The target was GTA-gp10, a phage tail tube protein from Roseicitreum antarcticum, and the binder was a nanobody. All structures and binding outcomes here were computed, not measured in any experiment.

Target sequence, possibly a single domain: MGGPNRETVVVTLSDGSALHLRFDINAVCDFEEVMTAGGFDATRELHRMETSVRPTVSAVRAMVYASAREKRPDLTLRHVGDLLRTDGEALVKAAREAMQRAAPDPAPEGEAAEKQTPPNP

Starting nanobody: DVQLQASGGGSVQAGGSLRLSCVASQNILGTYIVGWYRQVPGSQRERVALIFLRYKFYAGSVEGRFTISRDNAKNSIYLQMNNLKPEDSAVYYCRASGSQAYWGQGTQVTVSS

Structure prediction before any mutation:
């Protein structure tokens, strides 16, 4: 990919280091796997991460873990849990921002694009 | 209990297009992670494209060529596959993930060079 990936959120941790978060196809699946293994409903928790309701600590940990794996596949859930103790507010904000950046552009008017056949370029 | 029925597979030459469909027995498009996986014999199933709420995700190998979409009224998702390559040949499965995973039966896609 050329240039900085605009879907990647960089968060500066309290120790001065940077963590890169990207919510992609692998991240959503890793999140699902972690949440399911913990006995949570992954779909409900993903929805809560997107909305304004307070997500569970387990969901935040899973989202940060999953989103960081592209550049930090060495991080464990325990490592991320420790980071939440020192940097939890910043990490929640960064995880939600990564989700927002993965979302498509704001919804177009209903089905207008599907109902019209634009000319081929 | 969610049932999924996938269809639309077939044989095409490289560069061709196919459109896969998956119809669910219940409304799952608002609350489930739904999408397409594929499997070549002897390999693990791999993720192709997923849709959840407003999010659409693609494997890097198909981005720009495949498009996932949905029709809430028909409780269906679709995979438009353009510019097909021989390495896209696989059995394609739709999957819905909620409290447990639900899989559709596979539909074969074969792309000849």
């Amino acid at each position: 990919m050329g240039g900085p990936n605009r879907e990647t959120v960089v968060v500066t941790l309290s120790d001065g280091s940077a963590l890169h978060l990207r919510f992609d196809i692998n991240a959503v699946c890793d999140f699902e796997e972690v949440m399911t293994a913990g006995g949570f409903d992954a779909t409900r928790e993903l929805h809560r991460m997107e909305t304004s309701v307070r997500p569970t600590v387990s969901a935040v940990r899973a989202m940060v873990y999953a989103s960081a794996r592209e550049k930090r596949p060495d991080l464990t859930l325990r490592h991320v849990g420790d980071l939440l103790r020192t940097d939890g507010e910043a990490l929640v904000k960064a995880a939600r921002e990564a989700m927002q950046r993965a979302a498509p552009d704001p919804a177009p008017e209903g089905e207008a694009a599907e109902k019209q056949t634009p000319p081929n370029p | 209990d969610v049932q999924l029925q996938a269809s639309g597979g077939g044989s095409v030459q490289a560069g061709g297009s196919l459109r896969l469909s998956c119809v669910a027995s219940q409304n799952i498009l608002g609350t489930y992670i739904v999408g397409w996986y594929r499997q070549v014999p002897g390999s693990q199933r791999e993720r192709v494209a997923l849709i959840f709420l407003r999010y659409k995700f693609y494997a890097g190998s198909v981005e720009g060529r495949f498009t996932i979409s949905r029709d809430n009224a028909k409780n269906s998702i679709y995979l438009q596959m353009n510019n097909l390559k021989p390495e896209d040949s696989a059995v394609y499965y739709c999957r819905a993930s909620g409290s447990q995973a639900y899989w559709g039966q596979g539909t074969q896609v074969t792309v000849s060079s």

Residues are numbered sequentially along each chain, not by an antibody scheme. The site comprised helices and loops from target Phe23 to Glu50 and from Met99 to Pro104. Each mutant was made from the best design so far, called the template, and compared with it. Edited residues always belong to the binder, and the residues they touch to the target.

## Mutant 1: Y55G, F57W, S97V

In CDR2, Tyr55 lay against target Phe23, Glu50, Met99, Ala102 and Ala103, and Phe57 against Phe23, Asp24, Ile25 and Val28. In CDR3, Ser97 hydrogen-bonded to Glu32 and, through a backbone bond, to Thr43. The mutant was predicted to bind far more weakly and had no reliable pose. Losing one ring, enlarging another and removing a hydroxyl could each have contributed.

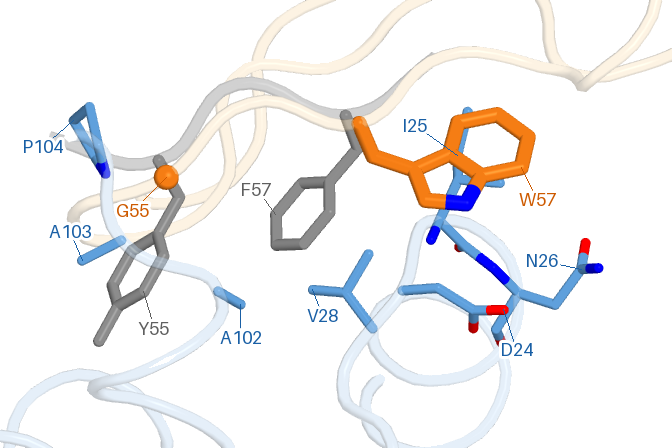
Y55G and F57W laid onto the template's pose near target Ile25, Val28 and Ala102, with old side chains gray, new ones orange and target residues blue. Dashes in these pictures mark polar contacts in a single prediction; a bond that most other predictions lack is treated as absent in the text.

## Mutant 2: R54A, Y55R

Arg54 in CDR2 formed a salt bridge with target Glu50 and rested on Pro104, beside the broadly packed Tyr55. These edits were expected to reduce affinity. In a shifted pose, Ala54 found no stable partner, while Arg55 took over the bridge and hydrogen-bonded to the Met99 backbone. Relocating the charge apparently could not make up for the lost packing.

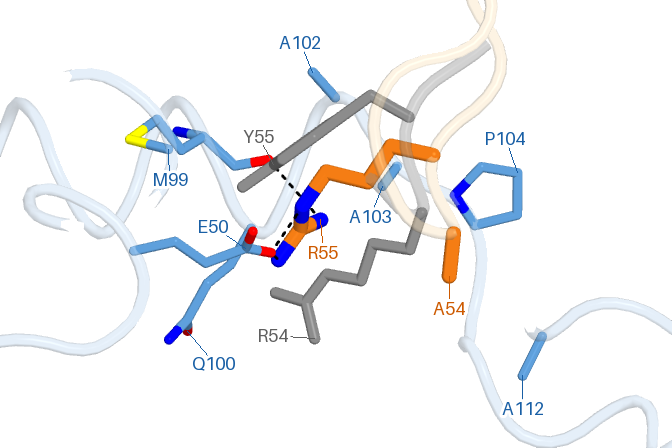
R54A and Y55R near target Glu50, Met99 and Pro104.

## Mutant 3: L50I, R54L, Y55W

Leu50 in CDR2 touched target Ile25, while Arg54 and Tyr55 both met Glu50. The combination was predicted to be highly damaging, and its placement was uncertain. Leucine cannot form a salt bridge, and tryptophan may have been too bulky for the tyrosine's space.

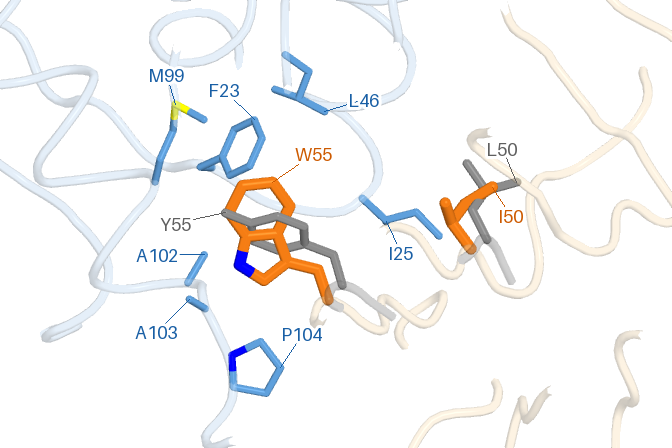
L50I and Y55W near target Phe23, Ile25 and Met99.

## Mutant 4: F57Y

Phe57 covered target Phe23, Asp24, Ile25 and Val28. Adding just a hydroxyl was expected to reduce affinity sharply, and left no dependable pose. This mostly nonpolar patch may have lacked the room or the hydrogen-bond partner that a hydroxyl needs.

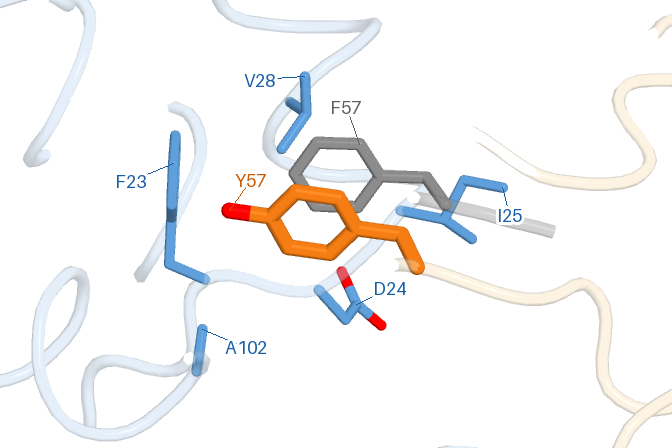
F57Y near target Phe23, Asp24, Ile25 and Val28.

## Mutant 5: Y55N, F57L, R95Y

Tyr55 and Phe57 shared target Phe23, and Arg95 in CDR3 paired with the acidic Glu32. Much weaker binding was predicted, with no clear docking position. Two aromatic rings and a salt bridge were removed together, so their costs could not be separated.

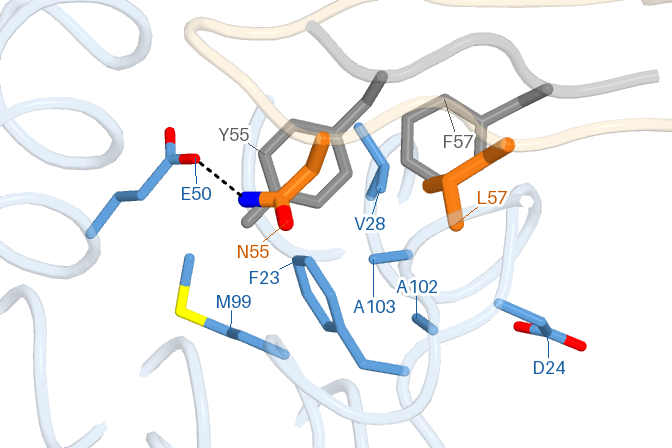
Y55N and F57L near target Phe23, Val28 and Met99.

## Mutant 6: R54N, Y55F

Arg54 supplied the positive charge for target Glu50, which Tyr55 also touched. This pair was predicted to be very damaging, and no trustworthy pose emerged. Phenylalanine kept the ring, suggesting that the lost charge, the lost hydroxyl or both mattered.

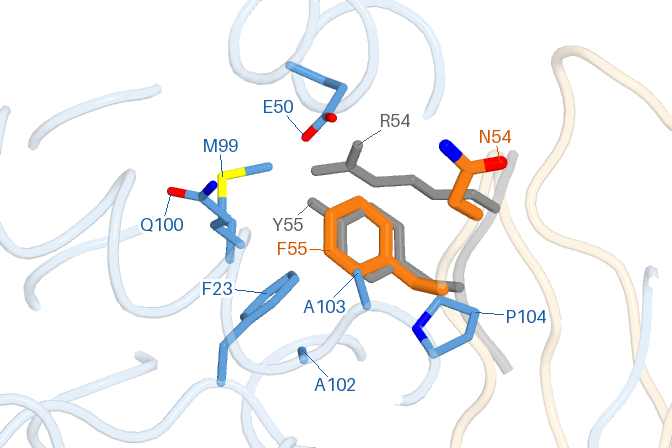
R54N and Y55F near target Phe23, Glu50 and Pro104.

## Mutant 7: L50P, F52H, R54D

Along CDR2, Leu50 met target Ile25, Phe52 lay on Thr43, Leu46 and His47, and Arg54 bridged to Glu50. The edits were expected to reduce affinity greatly, and the complex was poorly defined. Proline may have distorted the backbone, histidine is more polar than phenylalanine, and aspartate probably repelled Glu50.

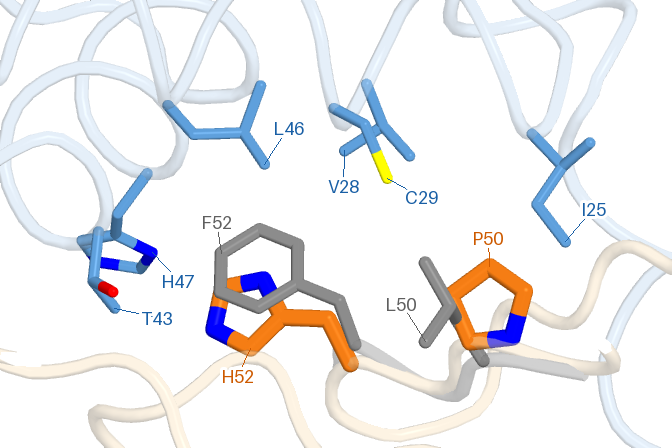
L50P and F52H laid onto the template's pose near target Ile25, Thr43, Leu46 and His47.

## Mutant 8: Y55T

Tyr55 spanned the surface from target Phe23 to Met99, Ala102 and Ala103. With threonine there, the nanobody was predicted to bind far more weakly and had no settled position. This lone edit pointed to the tyrosine's importance: a short, branched side chain probably could not cover the same ground.

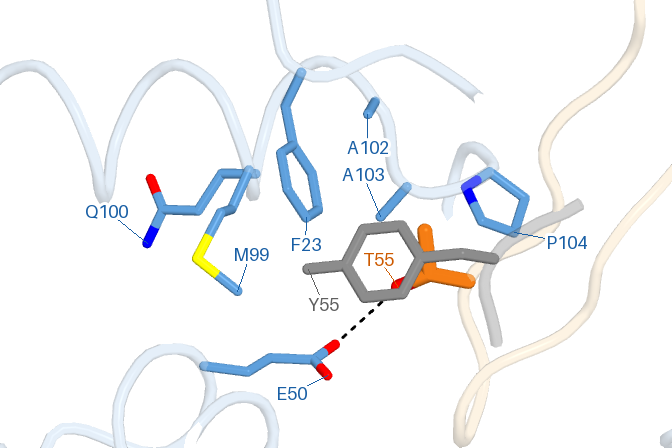
Y55T near target Phe23, Glu50, Met99 and Ala102.

## Mutant 9: Y32H, R54E, R95Y

Tyr32 in CDR1 only grazed target Thr43, whereas Arg54 and Arg95 paired with Glu50 and Glu32, respectively. A large drop in affinity was predicted, without a credible pose. Removing both arginines and placing an acid beside Glu50 likely spoiled the charge match.

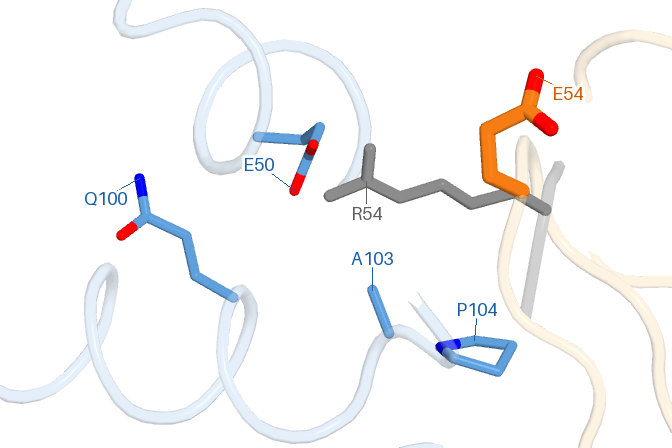
R54E near target Glu50 and Pro104.

## Mutant 10: R54I, A59M, S97H

Arg54 bridged to target Glu50, Ala59 in CDR2 brushed Ile25, and Ser97 bonded to Glu32 and Thr43. Together the edits were predicted to be severely damaging, and the pose was unreliable. The bridge could no longer form, and the two larger side chains may have crowded the interface.

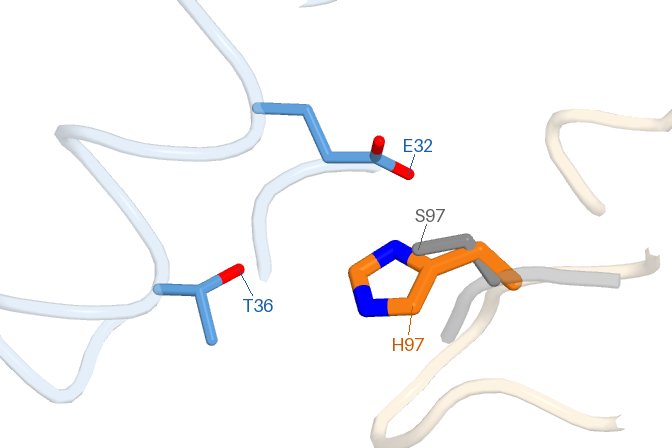
S97H near target Glu32 and Thr36.

## Mutant 11: F57V, S97L

Phe57 sat on the patch around target Ile25, and Ser97 hydrogen-bonded to Glu32. The mutant was predicted to bind more weakly, with its placement again in doubt. Valine probably underfilled the patch, and leucine offered the glutamate no polar group. The starting design remained the template.

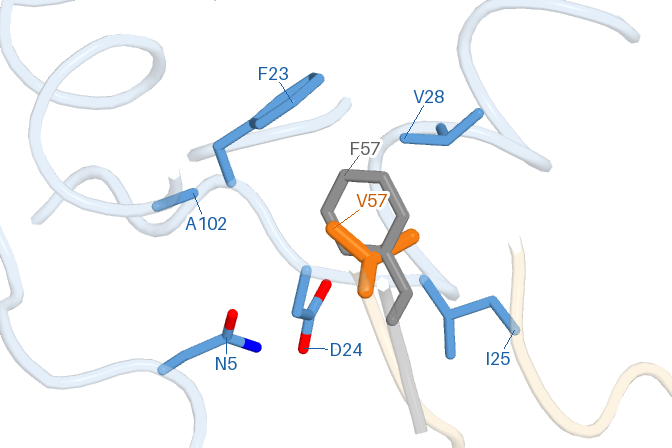
F57V near target Phe23, Ile25 and Val28.

## Mutant 12: G98N

Gly98 in CDR3 made only glancing contact with target Asp41 and Thr43. Asparagine was expected to enhance affinity greatly, and this mutant became the template.

The pose shifted, and Asn98 gained a backbone hydrogen bond to target Thr36. Binder Phe52 now reached Val28 and Ala42, and binder Leu53 reached Thr43, although the Tyr55 contact with target Met99 and the Arg95 bridge to target Glu32 were lost. The benefit may have come from both the new bond and the reseating of CDR2.

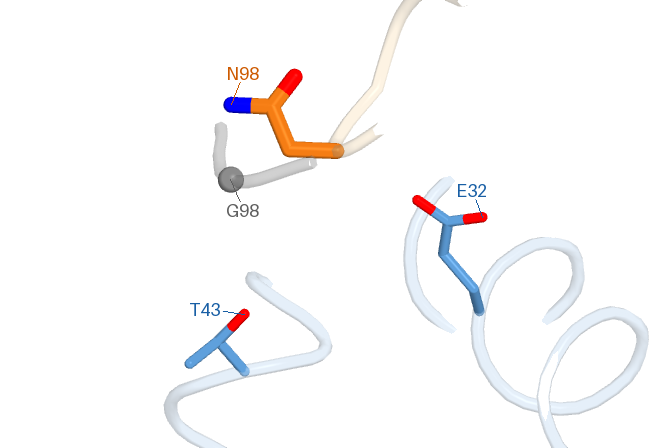
G98N near target Glu32 and Thr43.

## Mutant 13: S99L

Ser99 in CDR3 lightly touched target Glu32 and Thr36. Leucine was predicted to be tolerated, leaving affinity about the same, and was not carried forward. The pose moved, but Leu99 merely skimmed Thr36 and Phe40, probably burying too little surface to matter.

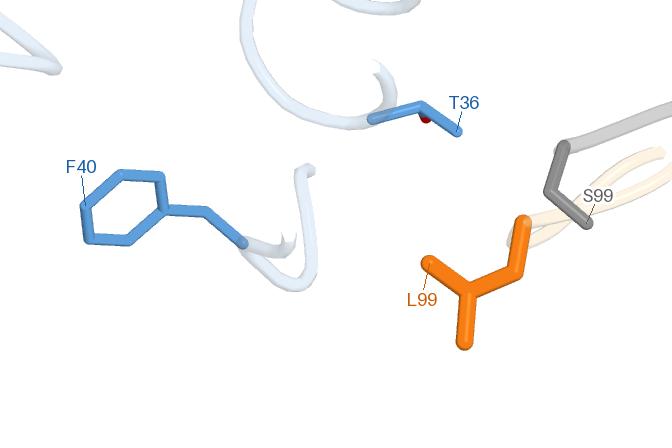
S99L near target Thr36 and Phe40.

## Mutant 14: Y32R, F52V

In the template, Tyr32 had no lasting target contact, and Phe52 lay against Val28, Ala42, Thr43 and Leu46. The mutant was predicted to bind more tightly, so both edits were kept.

Arg32 brushed target Thr43, and Val52 retained Thr43 and Leu46. Binder Leu53 gained packing on His47, as did binder Arg54 on Glu50. A smaller residue at 52 may have let its neighbors settle closer, though neither edit was tried alone.

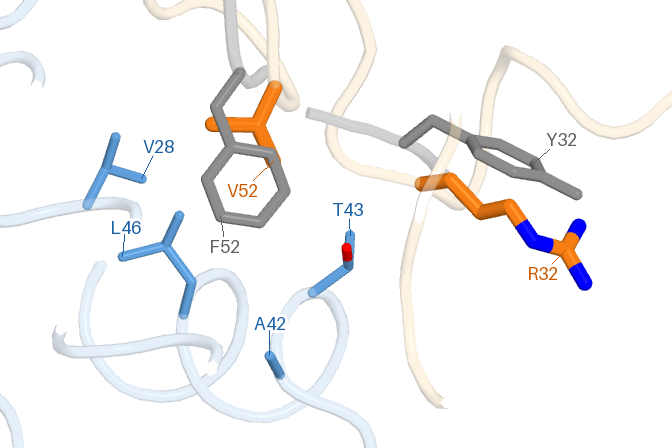
Y32R and F52V near target Val28, Ala42, Thr43 and Leu46.

## Mutant 15: F57Y, N98K

Phe57 still covered the patch from target Phe23 to Val28, and Asn98 had its backbone bond to Thr36. These edits were expected to reduce affinity steeply and were dropped.

Tyr57 kept the old contacts and added Ala102, while Lys98 formed a salt bridge with Asp41. However, the pose shifted and binder Tyr55 lost target Phe23 and Leu46. As in mutant 4, the added hydroxyl may have disturbed the aromatic packing, though the lysine could share the blame.

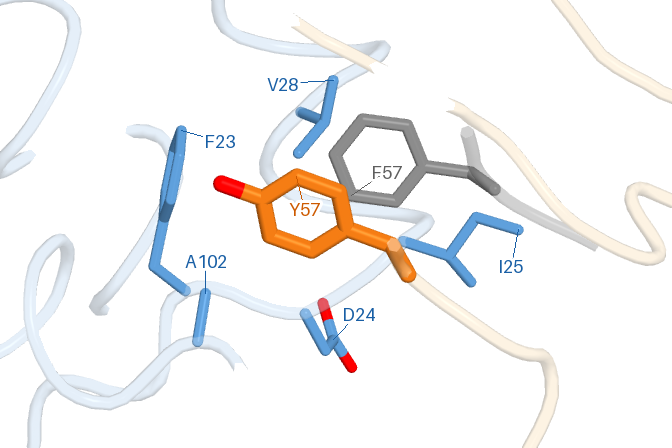
F57Y near target Phe23, Ile25, Val28 and Ala102.

## Mutant 16: G30L, R32Y, S99L

Gly30 in CDR1 had no consistent target contact, Arg32 grazed Thr43, and Ser99 grazed Thr36. The combination was predicted to be advantageous and became the template.

Leu30 and the restored Tyr32 each brushed target Thr43, while Leu99 skimmed Thr36, Phe40 and Asp41. Such light contacts did not clearly explain the gain, and S99L alone had been neutral on an earlier template.

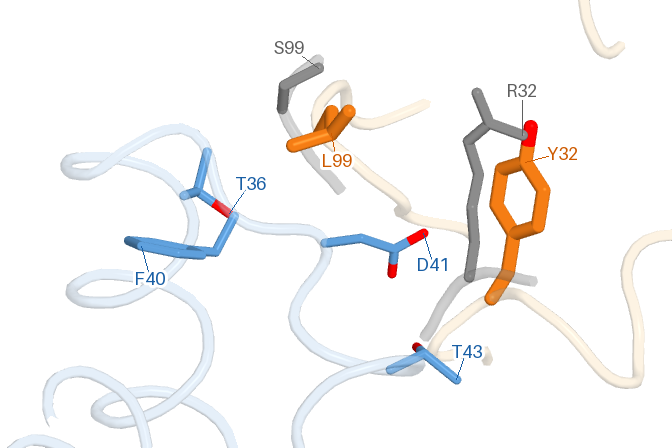
R32Y and S99L near target Thr36, Phe40, Asp41 and Thr43.

## The resulting design

Mutant 16 was the best overall, differing from the start by G30L, F52V, G98N and S99L. It was predicted to bind far more tightly than the starting nanobody, with a confidently modelled interface.

Final nanobody: DVQLQASGGGSVQAGGSLRLSCVASQNILLTYIVGWYRQVPGSQRERVALIVLRYKFYAGSVEGRFTISRDNAKNSIYLQMNNLKPEDSAVYYCRASNLQAYWGQGTQVTVSS

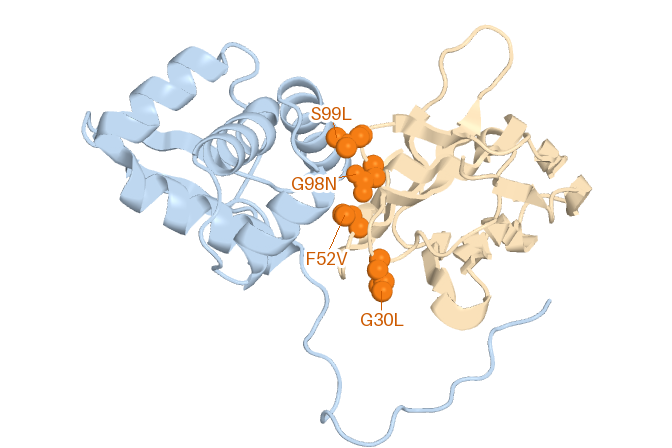
The whole final complex, with the target pale blue, the binder pale orange and side chains that differ from the start as orange spheres.

## What this target wants

The predictions favored an aromatic core in the binder's CDR2: tyrosine at 55, between target Phe23 and Met99, and phenylalanine at 57, over target Ile25 and Val28. Nonpolar side chains extended it, with binder Leu50 on Ile25, and binder Val52 and Leu53 on Thr43 and Leu46.

Around that core, they favored partners for the target's acids. In the final model, binder Arg54 bridged to Glu50, binder Arg95 and Ser97 engaged Glu32, and binder Asn98 hydrogen-bonded to Asp41. Arg47 in the binder's framework, never edited, bonded to target Asn26.

The predictions argued against replacing either aromatic residue, even conservatively. Every mutant that lost Arg54, Arg95 or Ser97 also fared worse, though always alongside other edits. The clearest predicted gain came from placing a polar side chain at the barely engaged position 98 while leaving the core residues in place.